# A helical minibinder against an LprI-like domain

The binder covered a mostly helical surface on a lysozyme inhibitor LprI-like N-terminal domain-containing protein from Pseudomonadota. Valines, a proline and a tyrosine lay there among charged and polar side chains, beside a short run of glycines.

Target sequence: MKTNVLHQVAAGFVFAAMCTQTALAGTTAETLYKQCAAKETNAEQRECYPAAVRQSEVELVAAEKKARAAMVDLERESEGSRSLQPVMAFDKAERAYRAFRTAESNRVVASYGSGNGGGLASYKATIEMNLTRIKQLQGESGGR

Starting binder, 64 residues: MSNITDEELDEMSKRAMAEAFAEFEAERAGLSDGEAALLLQKLLEPFNEWYFEQLEEMDKSAQE

Here is the predicted structure of the unmutated complex.
């Protein structure tokens, strides 16, 4: 009796896809960053790093939201605290951070000229700036 | 829509970010290494501006 090769291939494909998704699911930006750096080729790294950028952005938004909520609470504690406008100052700082991050990431690309590697270096710079900012924000919101 | 909840903003934000990265993956084909990285930053800028605008609007609504 001949085996059904189509069913065998389909089962193997689903298993491989599940393993890939499980390995990426719940993974921090720092872990993804290290995994991408361990890829054997620059081409593999270029395919890998954007996912780490995305995760670092997800984590940045979460850290900003938590730190901002602490500034909202600070304004509720007293008129003296409110008069310093900690929420407005926080939002202005984060807008400035994100503008700087874009400019710096693009400066890194430009610094390579027509040479290879500028995009790769830019992804790394973006992730590292986000991870640094996350640590700063988490320290301000009580170290989480 | 000035009365969105925190949970709705979170869901909209995740979807907007996912859409930006999906567009990046679709459009990066045929771009150089550097051009792709510039594209990613360009696609993230509208999200950044939109997100903080929503937070500011929610604060105004919460005050009154």
């Amino acid at each position: 009796m001949k085996t059904n090769v189509l069913h065998q291939v389909a089962a193997g494909f689903v298993f491989a896809a599940m393993c890939t998704q499980t390995a990426l699911a719940g993974t921090t930006a720092e872990t993804l960053y290290k995994q991408c750096a361990a890829k054997e080729t620059n081409a593999e790294q270029r395919e890998c790093y954007p996912a780490a950028v995305r995760q670092s952005e997800v984590e940045l938004v979460a850290a900003e939201k938590k730190a901002r909520a602490a500034m909202v609470d600070l304004e509720r504690e007293s008129e003296g605290s409110r008069s310093l406008q900690p929420v407005m100052a926080f939002d202005k700082a984060e807008r400035a951070y994100r503008a700087f991050r874009t400019a710096e990431s693009n400066r890194v690309v430009a610094s390579y000229g027509s040479g290879n590697g500028g995009g790769l270096a830019s992804y790394k710079a973006t992730i590292e700036m986000n991870l640094t900012r996350i640590k700063q924000l988490q320290g301000e919101s009580g170290g989480r | 829509m000035s009365n969105i909840t925190d949970e709705e903003l979170d869901e909209m934000s995740k979807r907007a970010m996912a859409e930006a990265f999906a567009e990046f993956e679709a459009e990066r084909a045929g771009l150089s290494d550097g051009e792709a990285a510039l594209l990613l930053q360009k696609l993230l800028e509208p999200f950044n501006e939109w997100y903080f605008e929503q937070l500011e609007e929610m604060d105004k609504s919460a005050q009154e």

The binder's first helix ran along target Pro50, Val53 and Val58, while its second stretched from target Gly119 past Thr102 to Arg68. All structures and effects on binding were computed, not measured. Each mutant was built on the parent sequence, meaning the best design so far, and its changes were kept only where stated.

## p.Phe21Arg + p.Leu38Ile

Following these changes, the target was predicted to be bound worse than by the parent sequence. Binder Phe21 had rested on target Val53 and Arg54. Arginine lost the valine contact and brought a positive charge near target Arg54, a likely source of repulsion. Binder Ile38 kept target Val109 but lost Asn106.

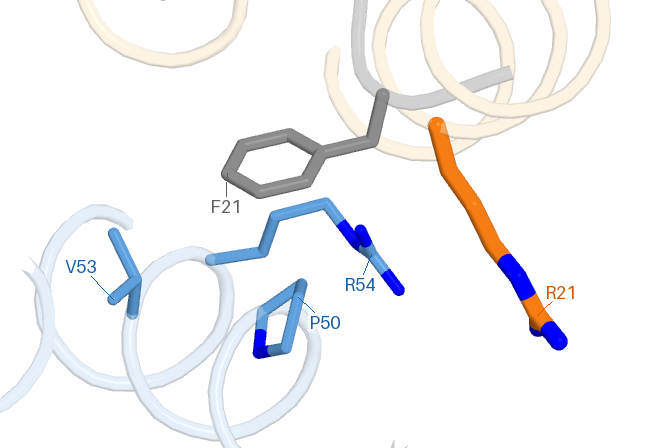
p.Phe21Arg, with the old side chain gray, the new one orange, and target Pro50, Val53 and Arg54 blue. In every panel, a dashed line is a polar contact in that particular model; the text counts only contacts that most of the models share.

## p.Asp10Gln + p.Met17Asn

Relative to the parent sequence, this pair weakened the modelled association. Neutral glutamine removed binder Asp10's salt bridge to target Lys65. Binder Met17 had lain against target Glu57 and Val58, which the shorter, polar asparagine only grazed. Either loss could have been responsible.

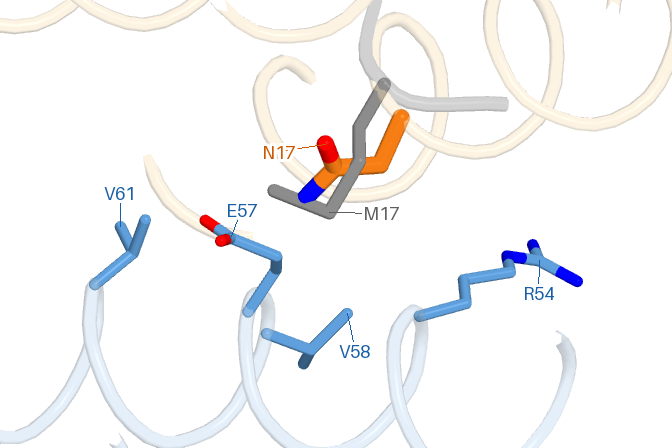
p.Met17Asn beside target Arg54, Glu57 and Val58.

## p.Phe21Trp + p.Ala36Tyr

With these changes made, the parent sequence remained the better predicted binder. Binder Trp21 added target Pro50 to the existing Val53 and Arg54 contacts, while binder position 36 still only brushed target Tyr123. Binder Arg28 and Asp33 lost hydrogen bonding to the backbone of target Arg46 and Gly119, respectively, so the added bulk may have disturbed the fit.

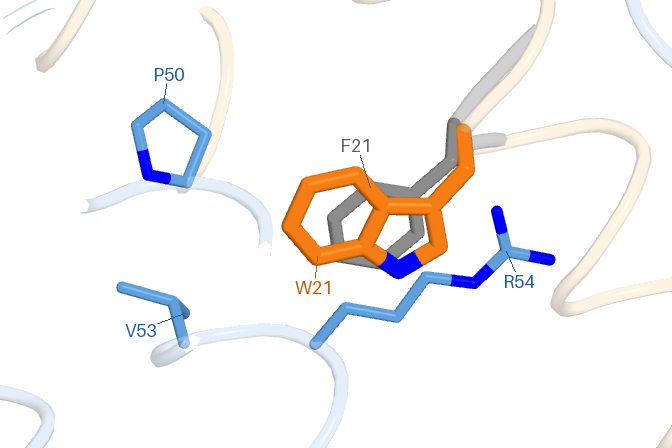
p.Phe21Trp near target Pro50, Val53 and Arg54, with the old binder overlaid on the new pose.

## p.Ser13Trp + p.Glu53Asp

This mutant was predicted to bind far more tightly than the parent sequence. Binder Ser13 had lacked a steady partner, whereas tryptophan spread over target Glu57, Val58 and Val61, plausibly burying nonpolar surface. Binder Asp53 formed a salt bridge with target Arg95, which glutamate had scarcely touched. Binder Asn48 also gained hydrogen bonds. Both changes were carried forward.

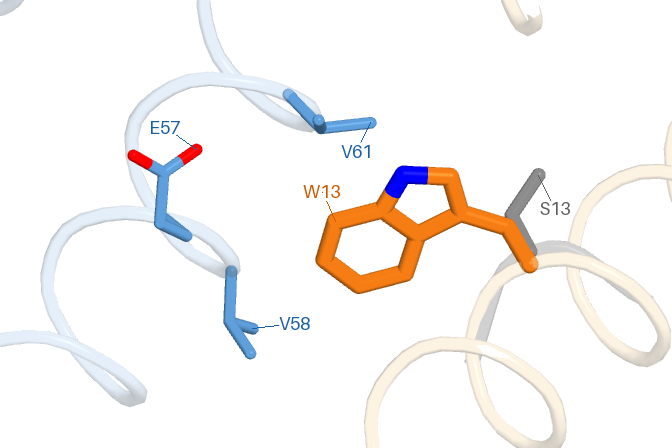
p.Ser13Trp beside target Glu57, Val58 and Val61.

## p.Leu38His + p.Leu44Ala

Engineered into the parent sequence, these changes greatly loosened predicted binding. Binder His38 retained target Asn106 and Val109, even adding a hydrogen bond to the former. Binder Ala44 lost leucine's light contact with target Val53 and Glu57, and binder Asn48 lost some hydrogen bonding. These modest differences did not fully explain the drop.

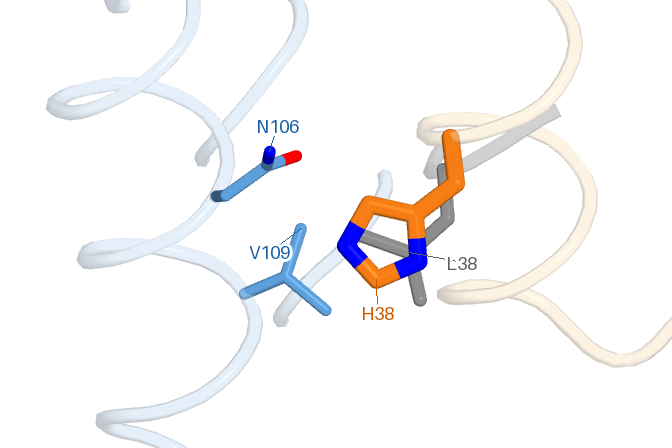
p.Leu38His with target Asn106 and Val109.

## p.Asp33Ala + p.Leu55Ala

After both truncations, the target was expected to be bound about as well as by the parent sequence. Binder Ala33 gave up hydrogen bonds to the backbone of target Gly119 and Leu120 but stayed against Arg46. Binder Ala55 still reached target Arg68. Neither longer side chain appeared essential.

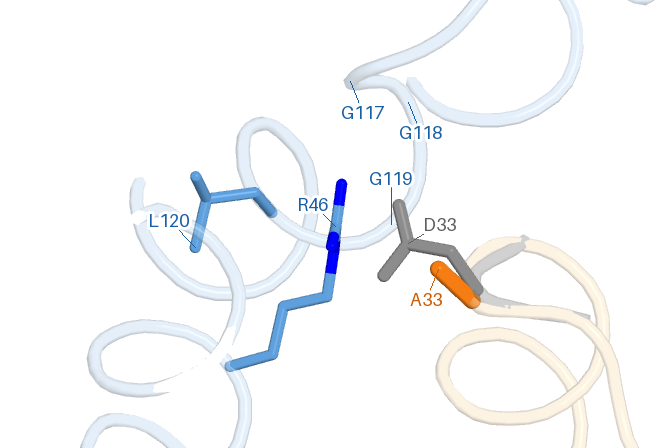
p.Asp33Ala near target Arg46 and Gly117 to Leu120.

## p.Phe21Tyr + p.Phe24Glu

Compared with the parent sequence, this pair sharply weakened the computed association. Binder Phe21 had covered target Pro50, Val53 and Arg54, with binder Phe24 sharing the proline. The mutant could not be placed reliably, leaving its contacts unknown. A hydroxyl and a charge may have suited this largely nonpolar patch poorly.

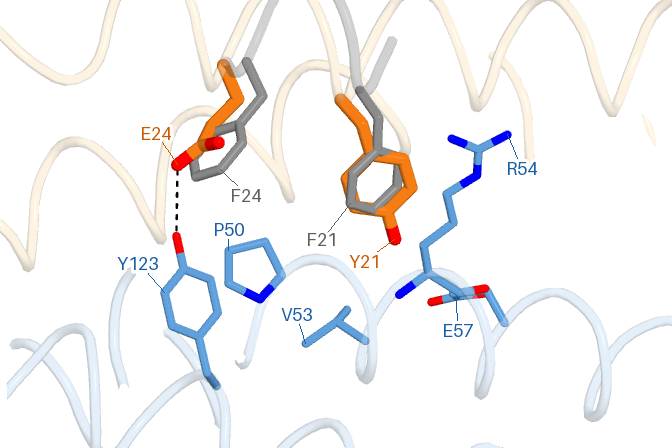
p.Phe21Tyr + p.Phe24Glu with target Pro50, Val53, Arg54 and Tyr123.

## p.Gln41Ile + p.Asp59Ala

These changes left the parent sequence as much the better predicted binder. Binder Ile41 still touched target Thr102 and Ser105 but could not reproduce glutamine's hydrogen bond to target Thr126. Binder Ala59 lost the salt bridge to target Arg68. The polar links vanished together, so their costs could not be separated.

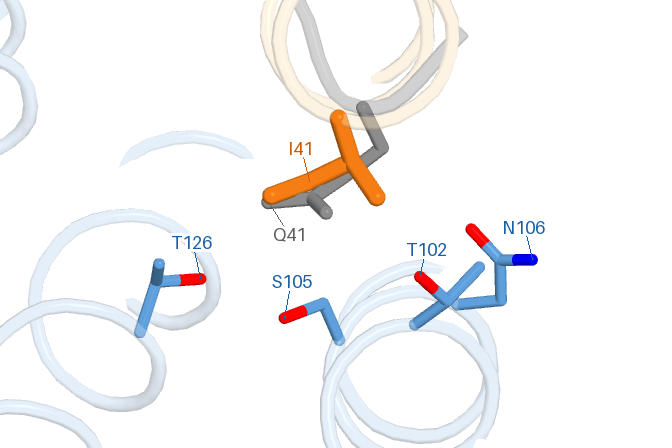
p.Gln41Ile among target Thr102, Ser105, Asn106 and Thr126.

## p.Asp6Pro + p.Ala18Gly

This mutant was modelled as binding about as tightly as the parent sequence. Binder Pro6 lost a marginal contact with target Lys65, and binder position 18 continued to skim target Arg54. Proline and glycine often destabilize helices, but these peripheral sites seemed tolerant.

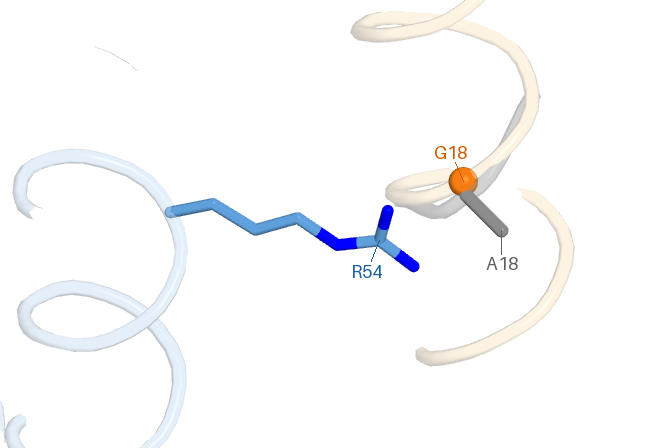
p.Ala18Gly beside target Arg54.

## p.Phe21Asp + p.Phe47Gln

Introduced into the parent sequence, this pair loosened predicted binding. Binder Asp21 gained a salt bridge with target Arg54 but abandoned Pro50 and Val53. Binder Gln47 lost a faint contact with target Arg98, and the binder shifted. The new charge pair apparently could not make up for the missing rings.

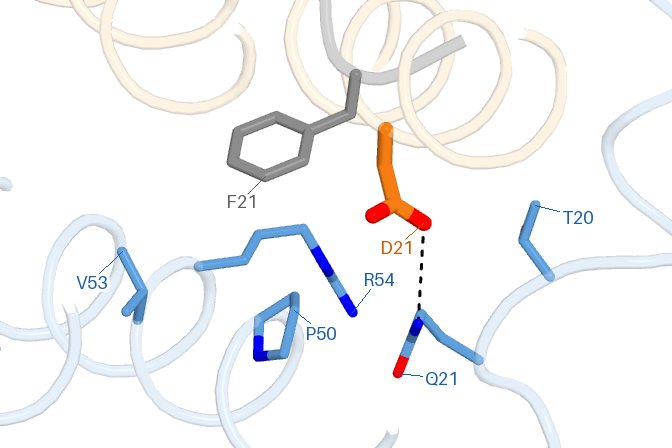
p.Phe21Asp with target Pro50, Val53 and Arg54.

## p.Asp33Glu + p.Tyr51Trp

Following these enlargements, the target was predicted to be bound about as well as by the parent sequence. Binder Glu33 extended its hydrogen bonding to the backbone of target Gly117 and Gly118, and binder Trp51 reached target Lys65 as well as Val61. The extra contacts brought no evident benefit.

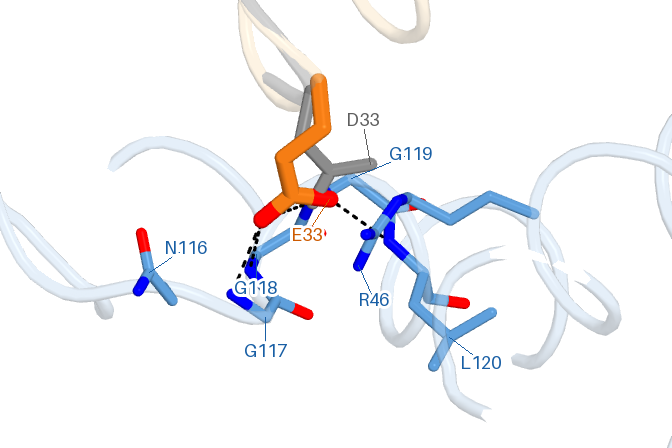
p.Asp33Glu near target Arg46 and Asn116 to Leu120.

## p.Phe21Tyr + p.Phe24Gly

Relative to the parent sequence, these changes greatly weakened the modelled association. Both binder phenylalanines had contacted target Pro50, and no dependable arrangement emerged without them. Glycine added no charge, so losing the ring at binder position 24 could explain both this result and the glutamate one, but so could the Tyr21 they shared.

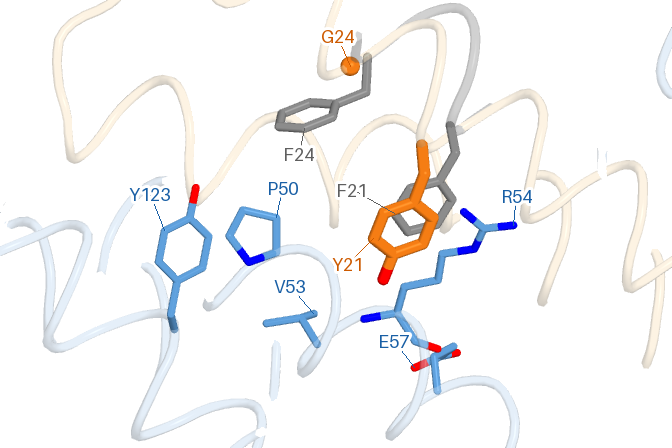
p.Phe21Tyr + p.Phe24Gly with target Pro50, Val53, Arg54 and Tyr123.

## p.Leu40Glu + p.Glu49Lys

With this pair introduced, the parent sequence was by far the better predicted binder. Binder Leu40 had nestled against target Val53 and Tyr123, and binder Glu49 had paired with target Arg95. The mutant's placement was uncertain, but a buried carboxylate and a lysine facing arginine were both plausible penalties.

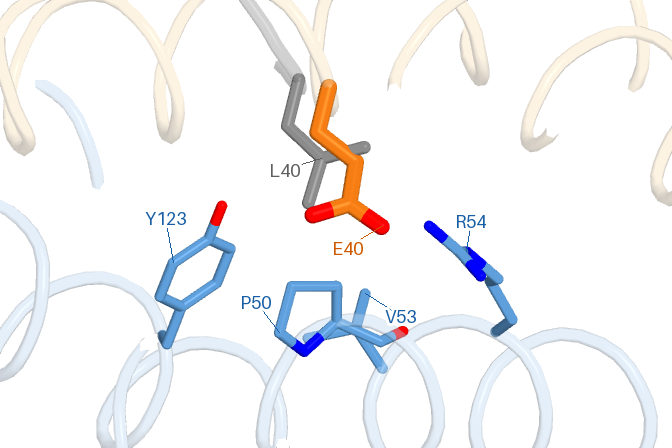
p.Leu40Glu among target Pro50, Val53, Arg54 and Tyr123.

## p.Leu40Val + p.Asn48Thr

This mutant was computed to bind far less tightly than the parent sequence. The shorter binder Val40 kept target Tyr123 but lost Val53, a contact that binder Phe21 also lost. Binder Thr48 hydrogen-bonded to target Glu57 and Arg98 but no longer to Arg101 or Thr102. Poorer coverage of target Val53 may have contributed.

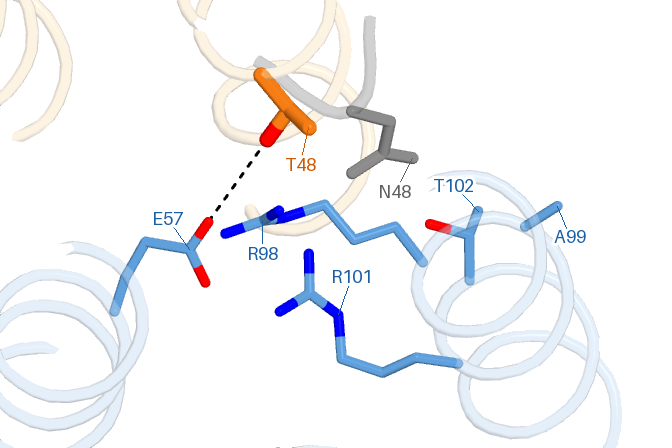
p.Asn48Thr with target Glu57, Arg98, Arg101 and Thr102.

## p.Asp6Met + p.Phe52Leu

Built into the parent sequence, these changes roughly preserved predicted binding. Binder Met6 settled against target Lys65, which aspartate had only grazed. Binder Leu52 kept target Glu94 and exchanged Glu64 and Asp91 for Arg95. A ring seemed unnecessary there, unless methionine masked its loss.

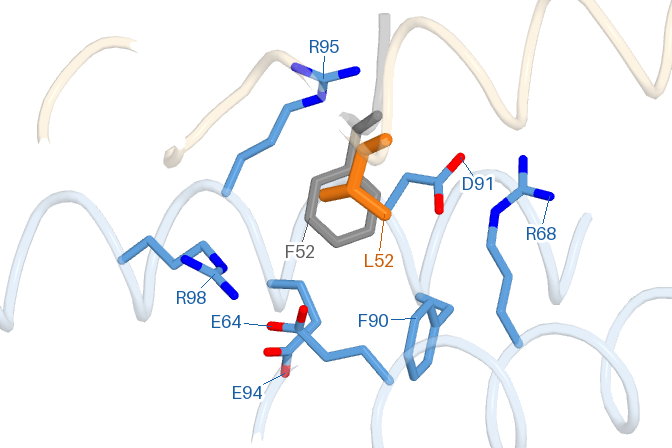
p.Phe52Leu among target Glu64, Asp91, Glu94 and Arg95.

## p.Gly34Leu + p.Leu38Glu

After these changes, the target was expected to be bound worse than by the parent sequence. Binder Leu34, like glycine, made only glancing contacts. Binder Glu38 lost leucine's packing against target Asn106 and hardly reached Val109, suggesting that a carboxylate was a poor partner for that valine.

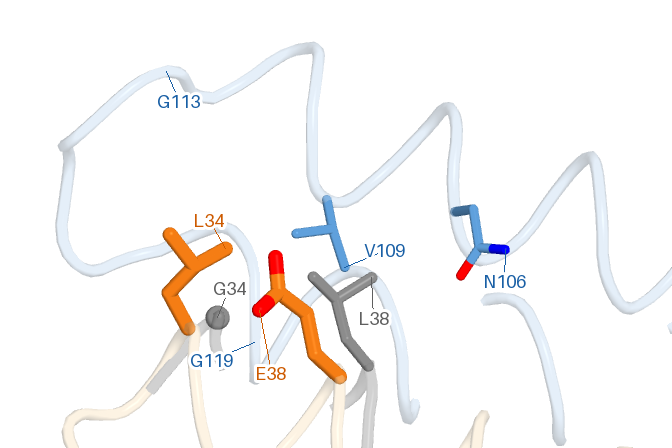
p.Gly34Leu + p.Leu38Glu near target Asn106, Val109, Gly113 and Gly119.

## p.Trp13Glu + p.Asp53Glu

Against the parent sequence, this pair severely weakened the predicted association. Binder Glu13 traded tryptophan's coverage of target Glu57, Val58 and Val61 for a salt bridge to Lys65. Binder Glu53 lost the bridge to target Arg95, and binder Asn48 shed hydrogen bonds. The result underlined the earlier gain at these positions without separating them.

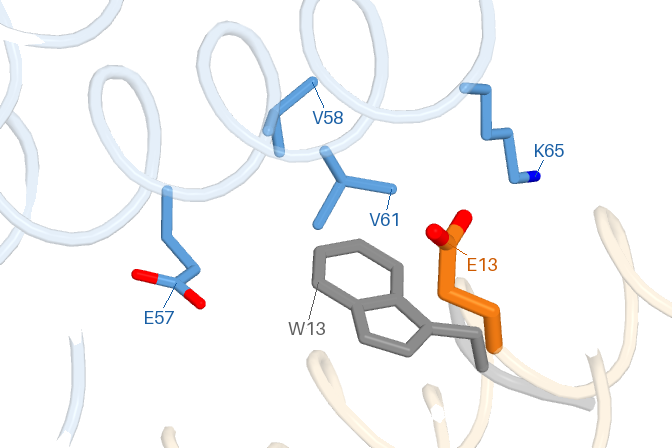
p.Trp13Glu beside target Glu57, Val58, Val61 and Lys65.

## p.Met17Leu + p.Asn48Gly

With these changes in place, the parent sequence was predicted to be outperformed. Binder Leu17 pressed against target Glu57, which methionine had only brushed in the parent. Binder Gly48 surrendered hydrogen bonds to target Arg98, Arg101 and Thr102, yet binder Gln41 gained bonds to target Thr102 and Ser105, and binder Leu44 settled onto target Glu57. Removing the side chain may have let the helix sit more snugly. Both changes were carried forward.

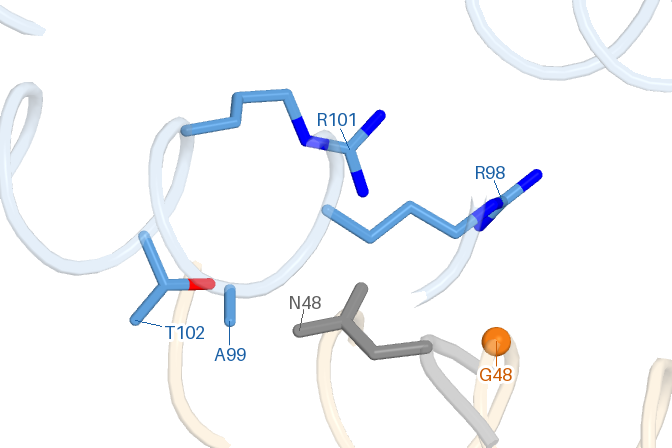
p.Asn48Gly with target Arg98, Arg101 and Thr102.

## p.Ala18Ser + p.Leu38Ile

This mutant was predicted to bind about as tightly as the new parent sequence. Binder Ser18, like alanine, skimmed target Arg54, and binder Ile38 again kept target Val109 while losing Asn106. This tolerance suggested that p.Phe21Arg had caused the first mutant's decline.

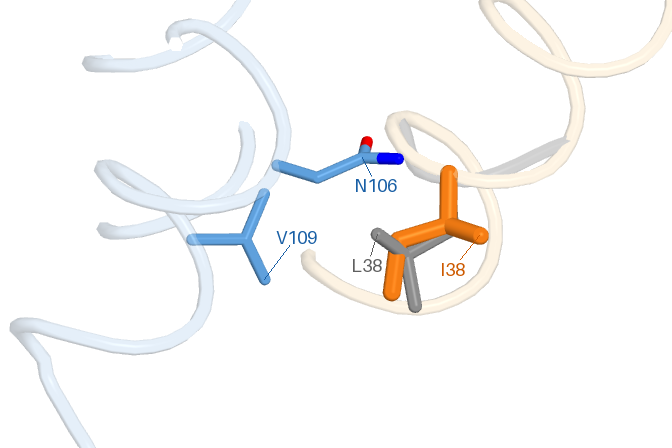
p.Leu38Ile near target Asn106 and Val109, with the old binder overlaid on the new pose.

## p.Ser13Trp + p.Met17Leu + p.Asn48Gly + p.Glu53Asp

The best design overall combined these changes. It was predicted to bind far better than the starting binder, with a confidently modelled interface.

Final binder: MSNITDEELDEMWKRALAEAFAEFEAERAGLSDGEAALLLQKLLEPFGEWYFDQLEEMDKSAQE

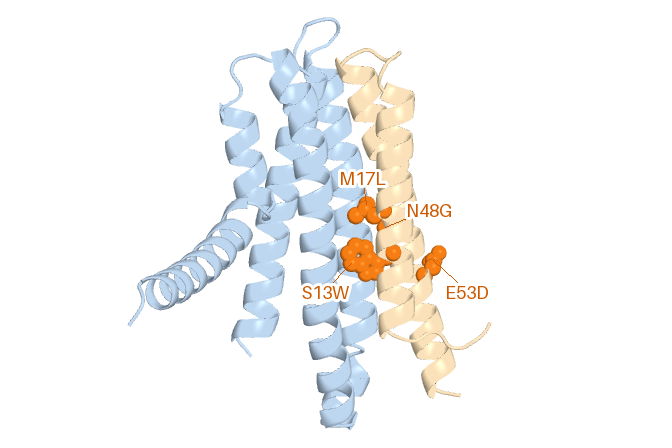
The final complex, with the target pale blue, the binder pale orange and the changed side chains as orange spheres.

## What the target wanted from a binder

The predictions favored hydrophobic binder side chains over target Pro50, Val53 and Tyr123, supplied by Phe21, Phe24 and Leu40, and leucine or isoleucine at binder position 38 against target Val109. They also favored two pairs whose members were never tested alone: binder Trp13 over target Val58 and Val61 with binder Asp53 facing target Arg95, and binder Leu17 with Gly48. The best design retained binder Gln41 for hydrogen bonding, Leu44 for packing, and acidic Glu49 and Asp59 opposite target arginines. Binder positions 6, 18, 33, 51, 52 and 55 tolerated the replacements tried.

The predictions disfavored exchanging nonpolar packing for charge, even when a salt bridge resulted, along with every mutant that replaced binder Phe21, Phe24 or Leu40. Since changes came in pairs, these assignments remained inferences, but covering the target's nonpolar patches appeared a better guide than adding hydrogen bonds.